Editing a nanobody against a Bacteroidota thioredoxin family protein

Target, a thioredoxin family protein from Bacteroidota (possibly one domain of it): MNWLELNSESELSEIEKISFAHPVVVFKHSTRCPVSVFAKKTFEREWKMPQDEFPVYLLDLLSFRSVSNAVAEKFNVIHQSPQLIVLQNGKVIYAESHEAISANDAAKAASATVS

Starting nanobody: QVQLQESGGGLVQAGGSLTLSCAVSGLTSSIYAMGWFRQAPGKEREFVAAINWKDGRTYYTDSVKGRFTISRDNAKNTVFLQMNSLKPEDTAVYYCAAGNERLLYRAVLEKEYKYWGQGTQVTVSS

Backbone model:
């Protein structure tokens, strides 16, 4: 799994711009939380999209709390830990947390945005 | 030195078509991304389309998908943007750009492009 790191608010602005050409995944996780560690491992096992063509970002909640706050504020999504978010055209099109996080459902949401 | 020159802009009625060309000189082996950006009056410059110069893969902003096609002619070192079904909101100065970014989803970002053309005006009348 080749995670892109989301470490700054400037990278968040870039993610928004990318979302107008391709869906973007943001996975919020805590390295010290067993639920979050397990959810991340499960996602890594189940995610089947080509990683060189599909941007998947990892946000470390312990190290980058201000960036996590900026995600919740900018995209109007209530913070959860762990949380998986899919963005398209600057909007959240999938958001789930804890045991409800599904790599298959996230990929389906990203593929179902036909207009 | 890599130099880019756009051509093919002009005035066209809504629903019409134009083809933009970008002649590239001084192309180096480090160039992977060629892209088109546009800037409408009073707005920030925005991404339109990109092509990976090595493998031909393409990327488009959602608002032009199905209407615009980016392509290349490696023998002539030229990048094209075919614009069909033009709308008044497509009115802008169009810029050709070149950079060394290999990942197409990052080719959306202006900062990944080191070389820029002077721009060509496209005006779509209603």
């Amino acid at each position: 799994m080749n995670w892109l790191e989301l470490n700054s608010e400037s990278e968040l602005s870039e993610i928004e711009k990318i979302s107008f050409a391709h869906p973007v995944v943001v996975f919020k996780h805590s390295t010290r939380c067993p639920v979050s560690v397990f959810a991340k491992k499960t996602f890594e096992r189940e995610w089947k999209m080509p990683q060189d063509e599909f941007p998947v970002y990892l946000l470390d909640l312990l190290s980058f709390r201000s960036v996590s706050n900026a995600v919740a504020e900018k995209f109007n999504v209530i913070h959860q830990s762990p949380q998986l978010i899919v963005l398209q055209n600057g909007k959240v099109i999938y958001a789930e947390s804890h045991e409800a996080i599904s790599a298959n459902d996230a990929a389906k949401a990203a593929s179902a945005t036909v207009s | 030195q890599v130099q880019l020159q756009e051509s093919g802009g002009g005035l066209v009625q809504a629903g019409g078509s134009l083809t933009l060309s970008c002649a590239v000189s001084g192309l180096t082996s480090s160039i992977y991304a060629m892209g088109w950006f546009r800037q409408a009056p009073g707005k920030e410059r925005e991404f339109v389309a990109a092509i990976n110069w090595k493998d031909g893969r393409t990327y488009y902003t959602d608002s032009v998908k199905g209407r615009f096609t980016i392509s290349r002619d490696n023998a002539k070192n030229t990048v094209f943007l075919q614009m069909n079904s033009l709308k008044p909101e497509d009115t802008a100065v169009y810029y050709c750009a070149a950079g060394n970014e290999r990942l197409l989803y990052r080719a959306v970002l202006e900062k990944e492009y080191k070389y820029w053309g002077q721009g060509t005006q496209v005006t779509v009348s209603s």

The site comprised target residues E14, K17, I18, F20 and A21 in helices, Y57 and Q88 in strands, and L4, H22, Q51, D52, E53, P55 and N89 in loops. The nanobody met it with CDR2, CDR3 and some framework. Numbering is sequential along each chain, not by an antibody scheme. All structures and outcomes here were computed, and none was tested experimentally. The working design means the best so far, beginning with the starting nanobody.

1. The first step changed L to N at position 103 and R to Y at position 106, both in CDR3. L103 had rested against target D52, while R106 had grazed target E14 and Y57. The predicted effect was strongly negative, and the edits were dropped. No reliable pose emerged. Losing a nonpolar contact or a positive charge near an acidic surface could have been responsible.

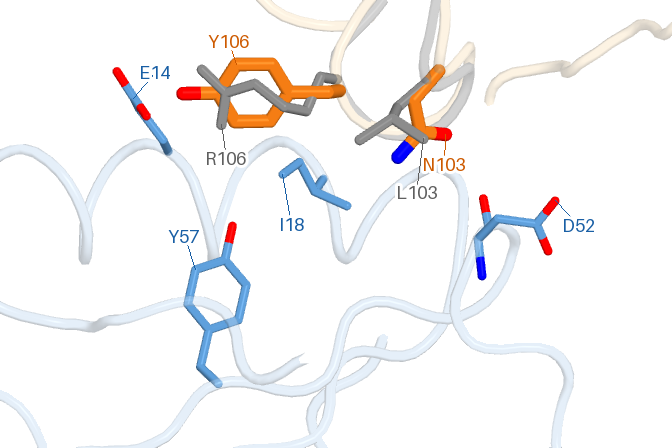
L to N at 103 and R to Y at 106, overlaid on the earlier pose near target E14, I18, D52 and Y57, with old side chains gray, new ones orange and target residues blue. These views use one predicted model apiece and draw its polar contacts as dashes; the description keeps to bonds found in a majority of the models.

2. Next came Y to L at position 105 and K to R at position 111, in CDR3. Y105 had lain against target L4, I18, E53 and P55, and K111 had formed a salt bridge with target E14. The pair was predicted to destabilize the complex greatly and was discarded. The pose became uncertain. Since arginine preserves the charge, the lost aromatic ring was the likelier cause.

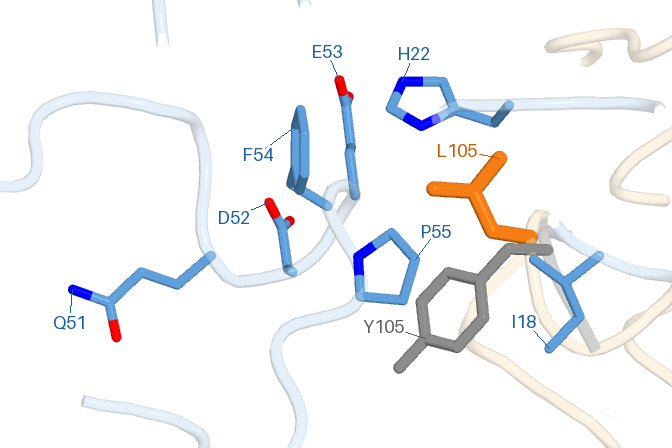
Y to L at 105, with target I18, H22, Q51 to F54 and P55.

3. This step combined Y to N at position 59, in CDR2, with Y to L at position 105. Y59 had touched target A21 and H22, and Y105 the patch around target I18 and P55. The predicted effect was negative, so neither edit stayed. Again there was no dependable pose. The shared edit cast suspicion on L105 and left N59 hard to judge.

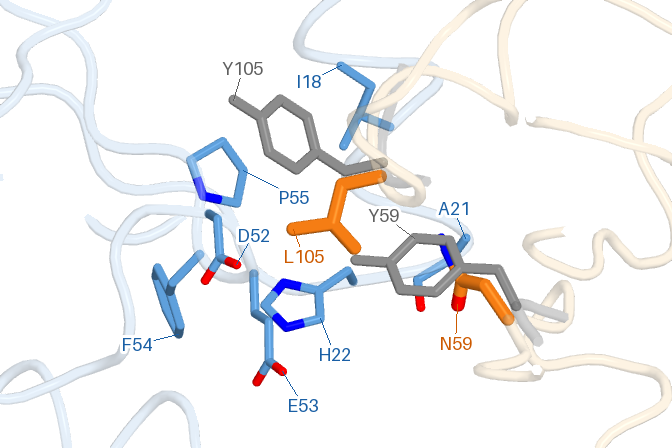
Y to N at 59 and Y to L at 105, with target I18, A21, H22 and D52 to P55.

4. Y to W at position 105 was paired with K to R at position 111, replacing the ring on the target's L4, I18 and P55 patch and the partner of target E14. This was predicted to stabilize the complex, and both edits entered the working design. W105 kept the tyrosine's contacts, reached target H22 and F54, and hydrogen bonded to the target Q51 backbone. R111 maintained the salt bridge. The broader indole, with its NH donor, plausibly explained the gain, though neither edit was tried alone.

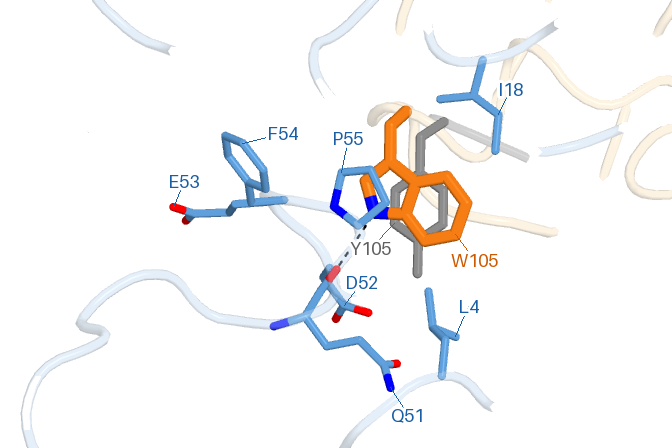
Y to W at 105, with target L4, I18 and Q51 to P55.

5. In CDR3, L to V at position 109 shortened a side chain that had leaned on target E14 and I18. A large negative effect was predicted, and leucine stayed. The variant had no trustworthy pose. Valine, which branches close to the backbone, may not have reached the target helix.

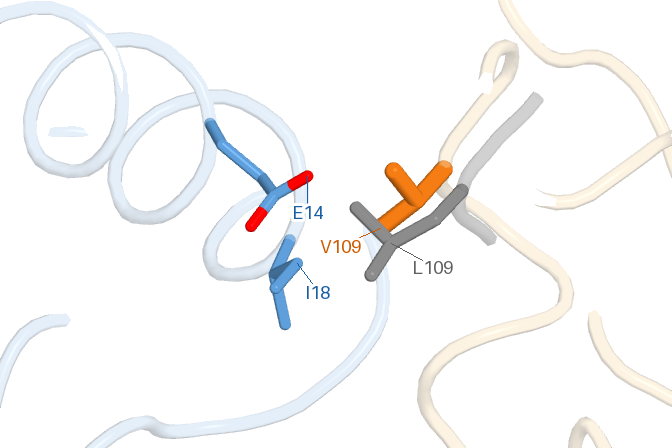
L to V at 109, with target E14 and I18.

6. Two CDR3 edits followed, L to V at position 104 and V to T at position 108. L104 had contacted target E53, and V108 had brushed target K17, I18 and A21. Together they were predicted to destabilize the complex severely and were rejected. V104 only skimmed target D52, and T108 only skimmed I18 and A21. Shorter reach at 104 or a hydroxyl facing nonpolar residues at 108 could have done the harm.

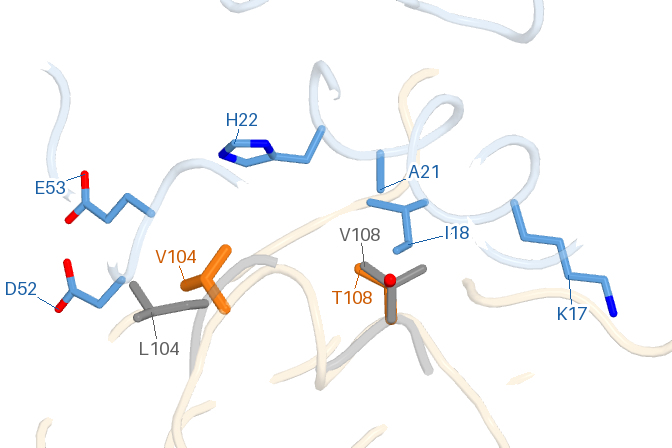
L to V at 104 and V to T at 108, with target K17, I18, A21, H22, D52 and E53.

7. L to Y at position 109 put a ring in place of the leucine touching target E14 and I18. The predicted effect was strongly negative, and the edit was not kept. No convincing pose was found. Taken with the valine result, this suggested a spot suited to leucine's particular size and shape.

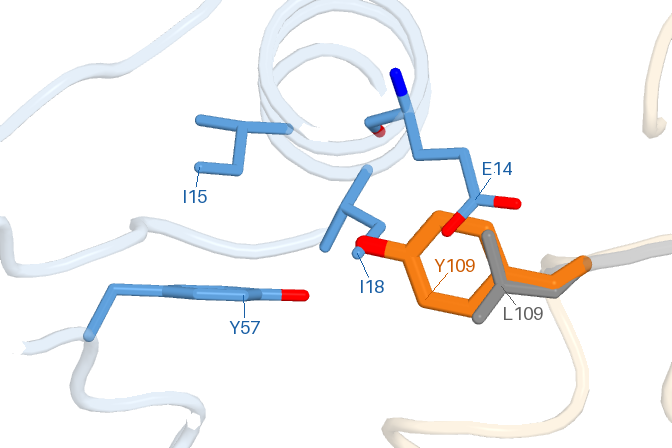
L to Y at 109, overlaid on the earlier pose near target E14, I15, I18 and Y57.

8. Y to S at position 59 removed the CDR2 ring that had sat against target H22. It was predicted to stabilize the complex greatly and joined the working design. S59 hydrogen bonded to H22. Elsewhere, binder R57 gained a salt bridge with target D52, and the backbones of binder L104 and W105 hydrogen bonded to the D52 backbone. The smaller residue probably let both CDRs settle closer to that target loop.

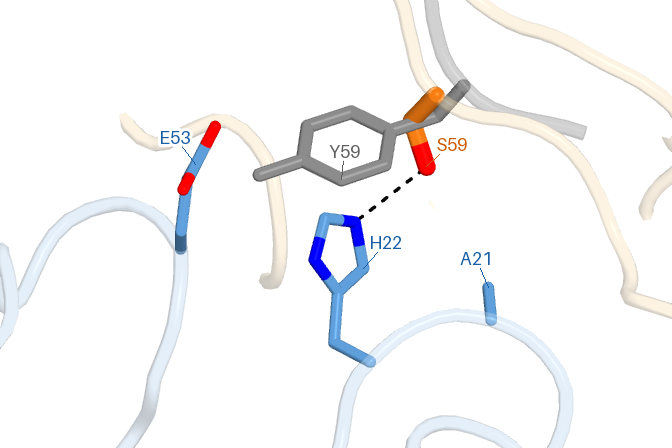
Y to S at 59, with target A21, H22 and E53.

9. L to I at position 104 altered a residue that had touched target H22 and bonded to the target D52 backbone. The predicted effect was neutral, so leucine remained. I104 made only glancing contact with target H22, D52 and E53, and both its backbone bond to D52 and that of binder W105 disappeared. Why these losses cost so little was unclear.

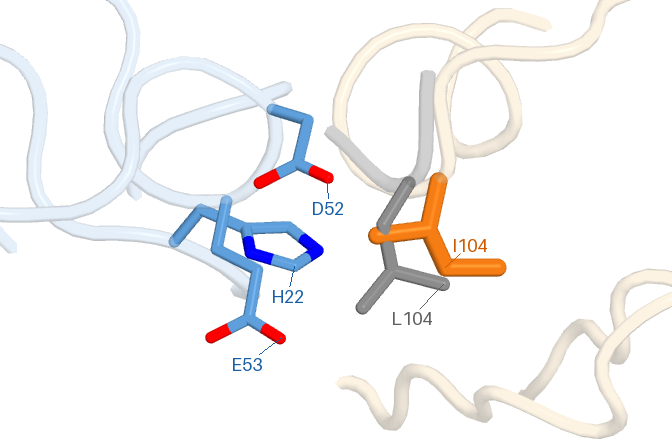
L to I at 104, with target H22, D52 and E53.

10. This step made S to R at position 59 and R to L at position 106. S59 had hydrogen bonded to target H22, while R106 had just grazed target L4. The predicted effect was negative, and both were dropped. R59 lay against target A21 and H22, and L106 made no lasting contact. Binder T61 gained a bond to the target F20 backbone and W105 touched target E53, but binder R57 and L104 lost their bonds to D52, and W105 its bond to Q51. Bulk at 59 may have pushed the loops back, although L106 could have contributed.

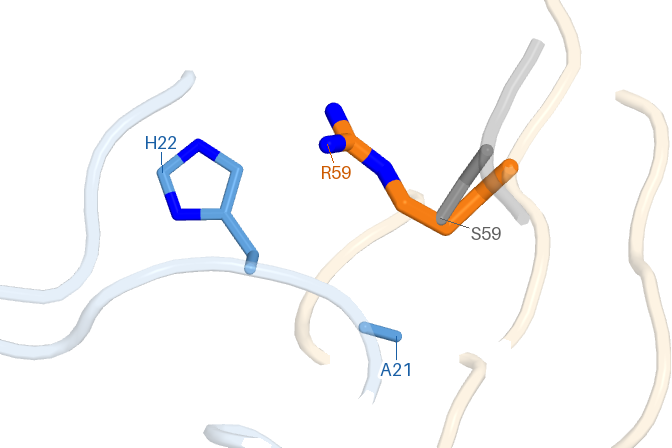
S to R at 59, with target A21 and H22.

11. Within CDR2, R to K at position 57 accompanied S to Y at position 59. R57 had formed salt bridges with target D52 and E53, and S59 had bonded to target H22. The combination was predicted to destabilize the complex sharply and was set aside. K57 held no stable contact, while Y59 met target A21 and H22. Binder W105 bonded differently to the D52 backbone and touched E53, and V108 reached target K17, but the L104 bond to D52 and the W105 bond to Q51 vanished. Restoring tyrosine probably undid step 8, so the cost of lysine itself stayed unknown.

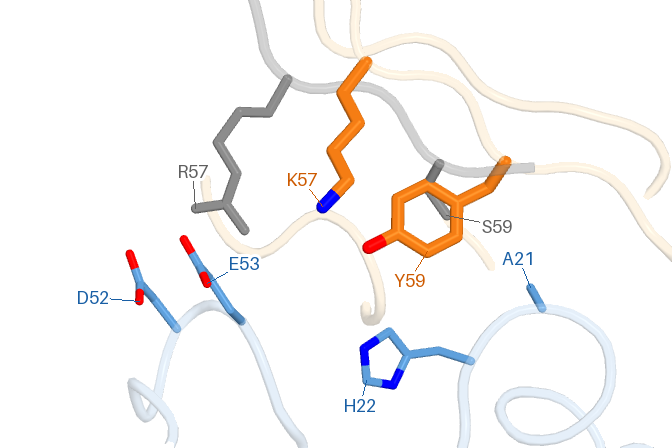
R to K at 57 and S to Y at 59, with target A21, H22, D52 and E53.

12. R to K at position 106 replaced a residue in faint contact with target L4. Essentially no change was predicted, and the working design stood. K106 had no persistent target contact, though binder L104 now touched target E53. Either basic residue seemed acceptable at this peripheral position.

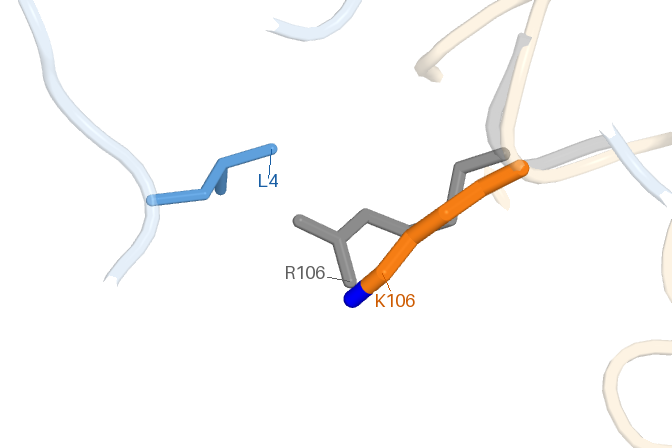
R to K at 106, with target L4.

13. R to K at position 106 returned alongside A to L at position 107, also in CDR3. R106 had brushed target L4, and A107 had made no regular contact. The predicted effect was positive, and both edits were carried forward. Neither new residue steadily touched the target, but binder V108 now sat firmly against target I18. Since K106 alone had been neutral, L107 probably mattered, alone or with K106, perhaps by shaping the loop.

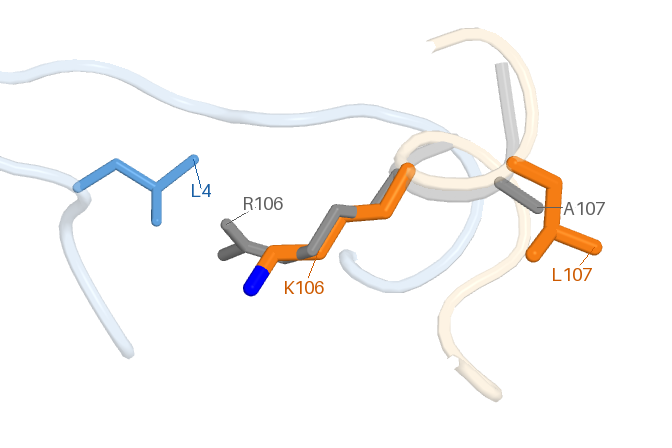
R to K at 106 and A to L at 107, with target L4.

14. V to I at position 108 came with R to Y at position 111. V108 had rested on target I18, and R111 had paired with target E14. These edits were predicted to destabilize the complex and were not retained. I108 touched target K17 as well as I18, while binder L109 lost I18. Y111 still met E14, but a hydrogen bond replaced the salt bridge. Lost charge pairing or crowding by isoleucine could each have explained the result.

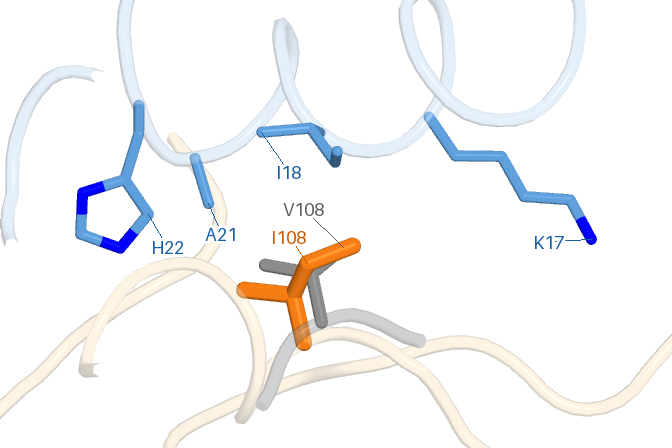
V to I at 108, with target K17, I18, A21 and H22.

15. A to S at position 33 changed a CDR1 residue with no consistent target contact. The predicted effect was negligible, and alanine was kept. S33 also stayed clear of the target, so its hydroxyl presumably had little to offer.

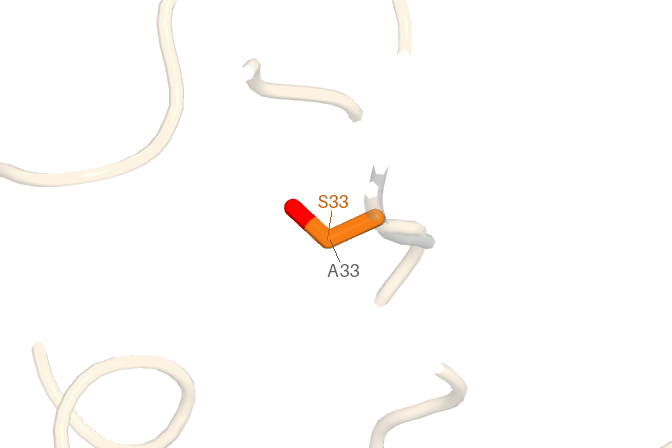
A to S at 33, with no target residue close enough to draw.

16. W to R at position 105 replaced the indole that had touched target L4, I18, H22, D52 and P55, at a residue bonded to the Q51 and D52 backbones. The predicted effect was strongly negative, so tryptophan stayed. R105 retained only L4 and P55, and binder L103 and L104 lost their hold on D52. Binder K65 gained a bond to the target A21 backbone, and L109 reached target K17. A flexible, charged chain apparently could not fill this largely nonpolar patch as a ring had.

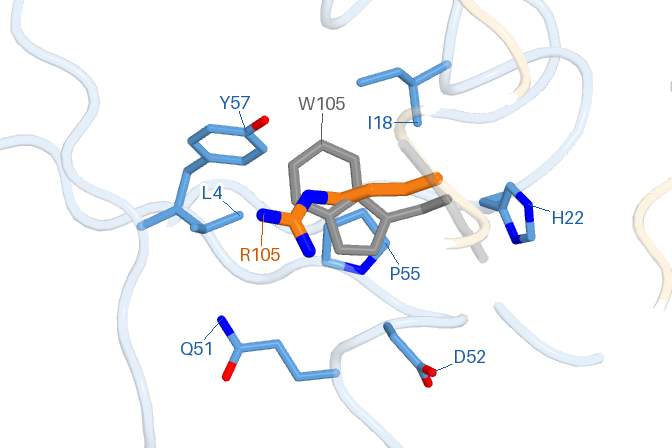
W to R at 105, with target L4, I18, H22, Q51, D52, P55 and Y57.

The best design overall came from step 13 and carried S59, W105, K106, L107 and R111. Its interface was modelled with confidence, and its complex was predicted to be far more stable than the starting one.

Final nanobody: QVQLQESGGGLVQAGGSLTLSCAVSGLTSSIYAMGWFRQAPGKEREFVAAINWKDGRTSYTDSVKGRFTISRDNAKNTVFLQMNSLKPEDTAVYYCAAGNERLLWKLVLEREYKYWGQGTQVTVSS

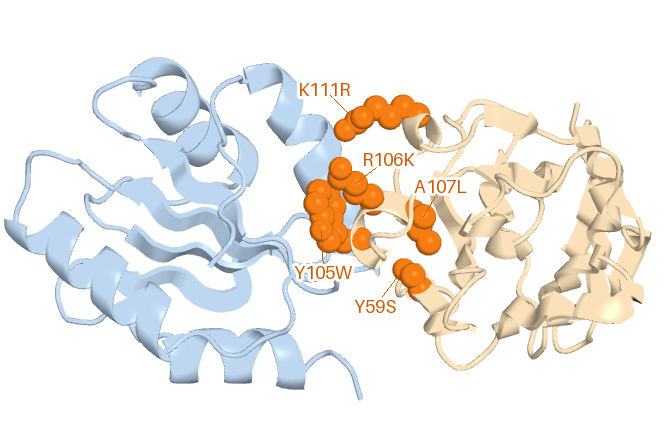
The final complex, with the target pale blue, the binder pale orange and side chains that differ from the start as orange spheres.

For this target, the predictions favored a large aromatic at binder position 105, preferably tryptophan, over target L4, I18 and P55. They favored a small serine at 59, bonding to target H22 and apparently letting the backbones of 104 and 105 reach target D52. Leucine at 109, beside V108, suited target I18. Positive residues at 57 and 111 matched the target's acidic D52, E53 and E14, although neither was varied alone. Binder L103 against target D52, F47 against A21, and D62 bonding to F20 and N89 completed the interface, while L107 seemed to help indirectly. The predictions argued against leucine or arginine at 105, valine or tyrosine at 109, bulk at 59 and, less certainly, losing the charge at 111.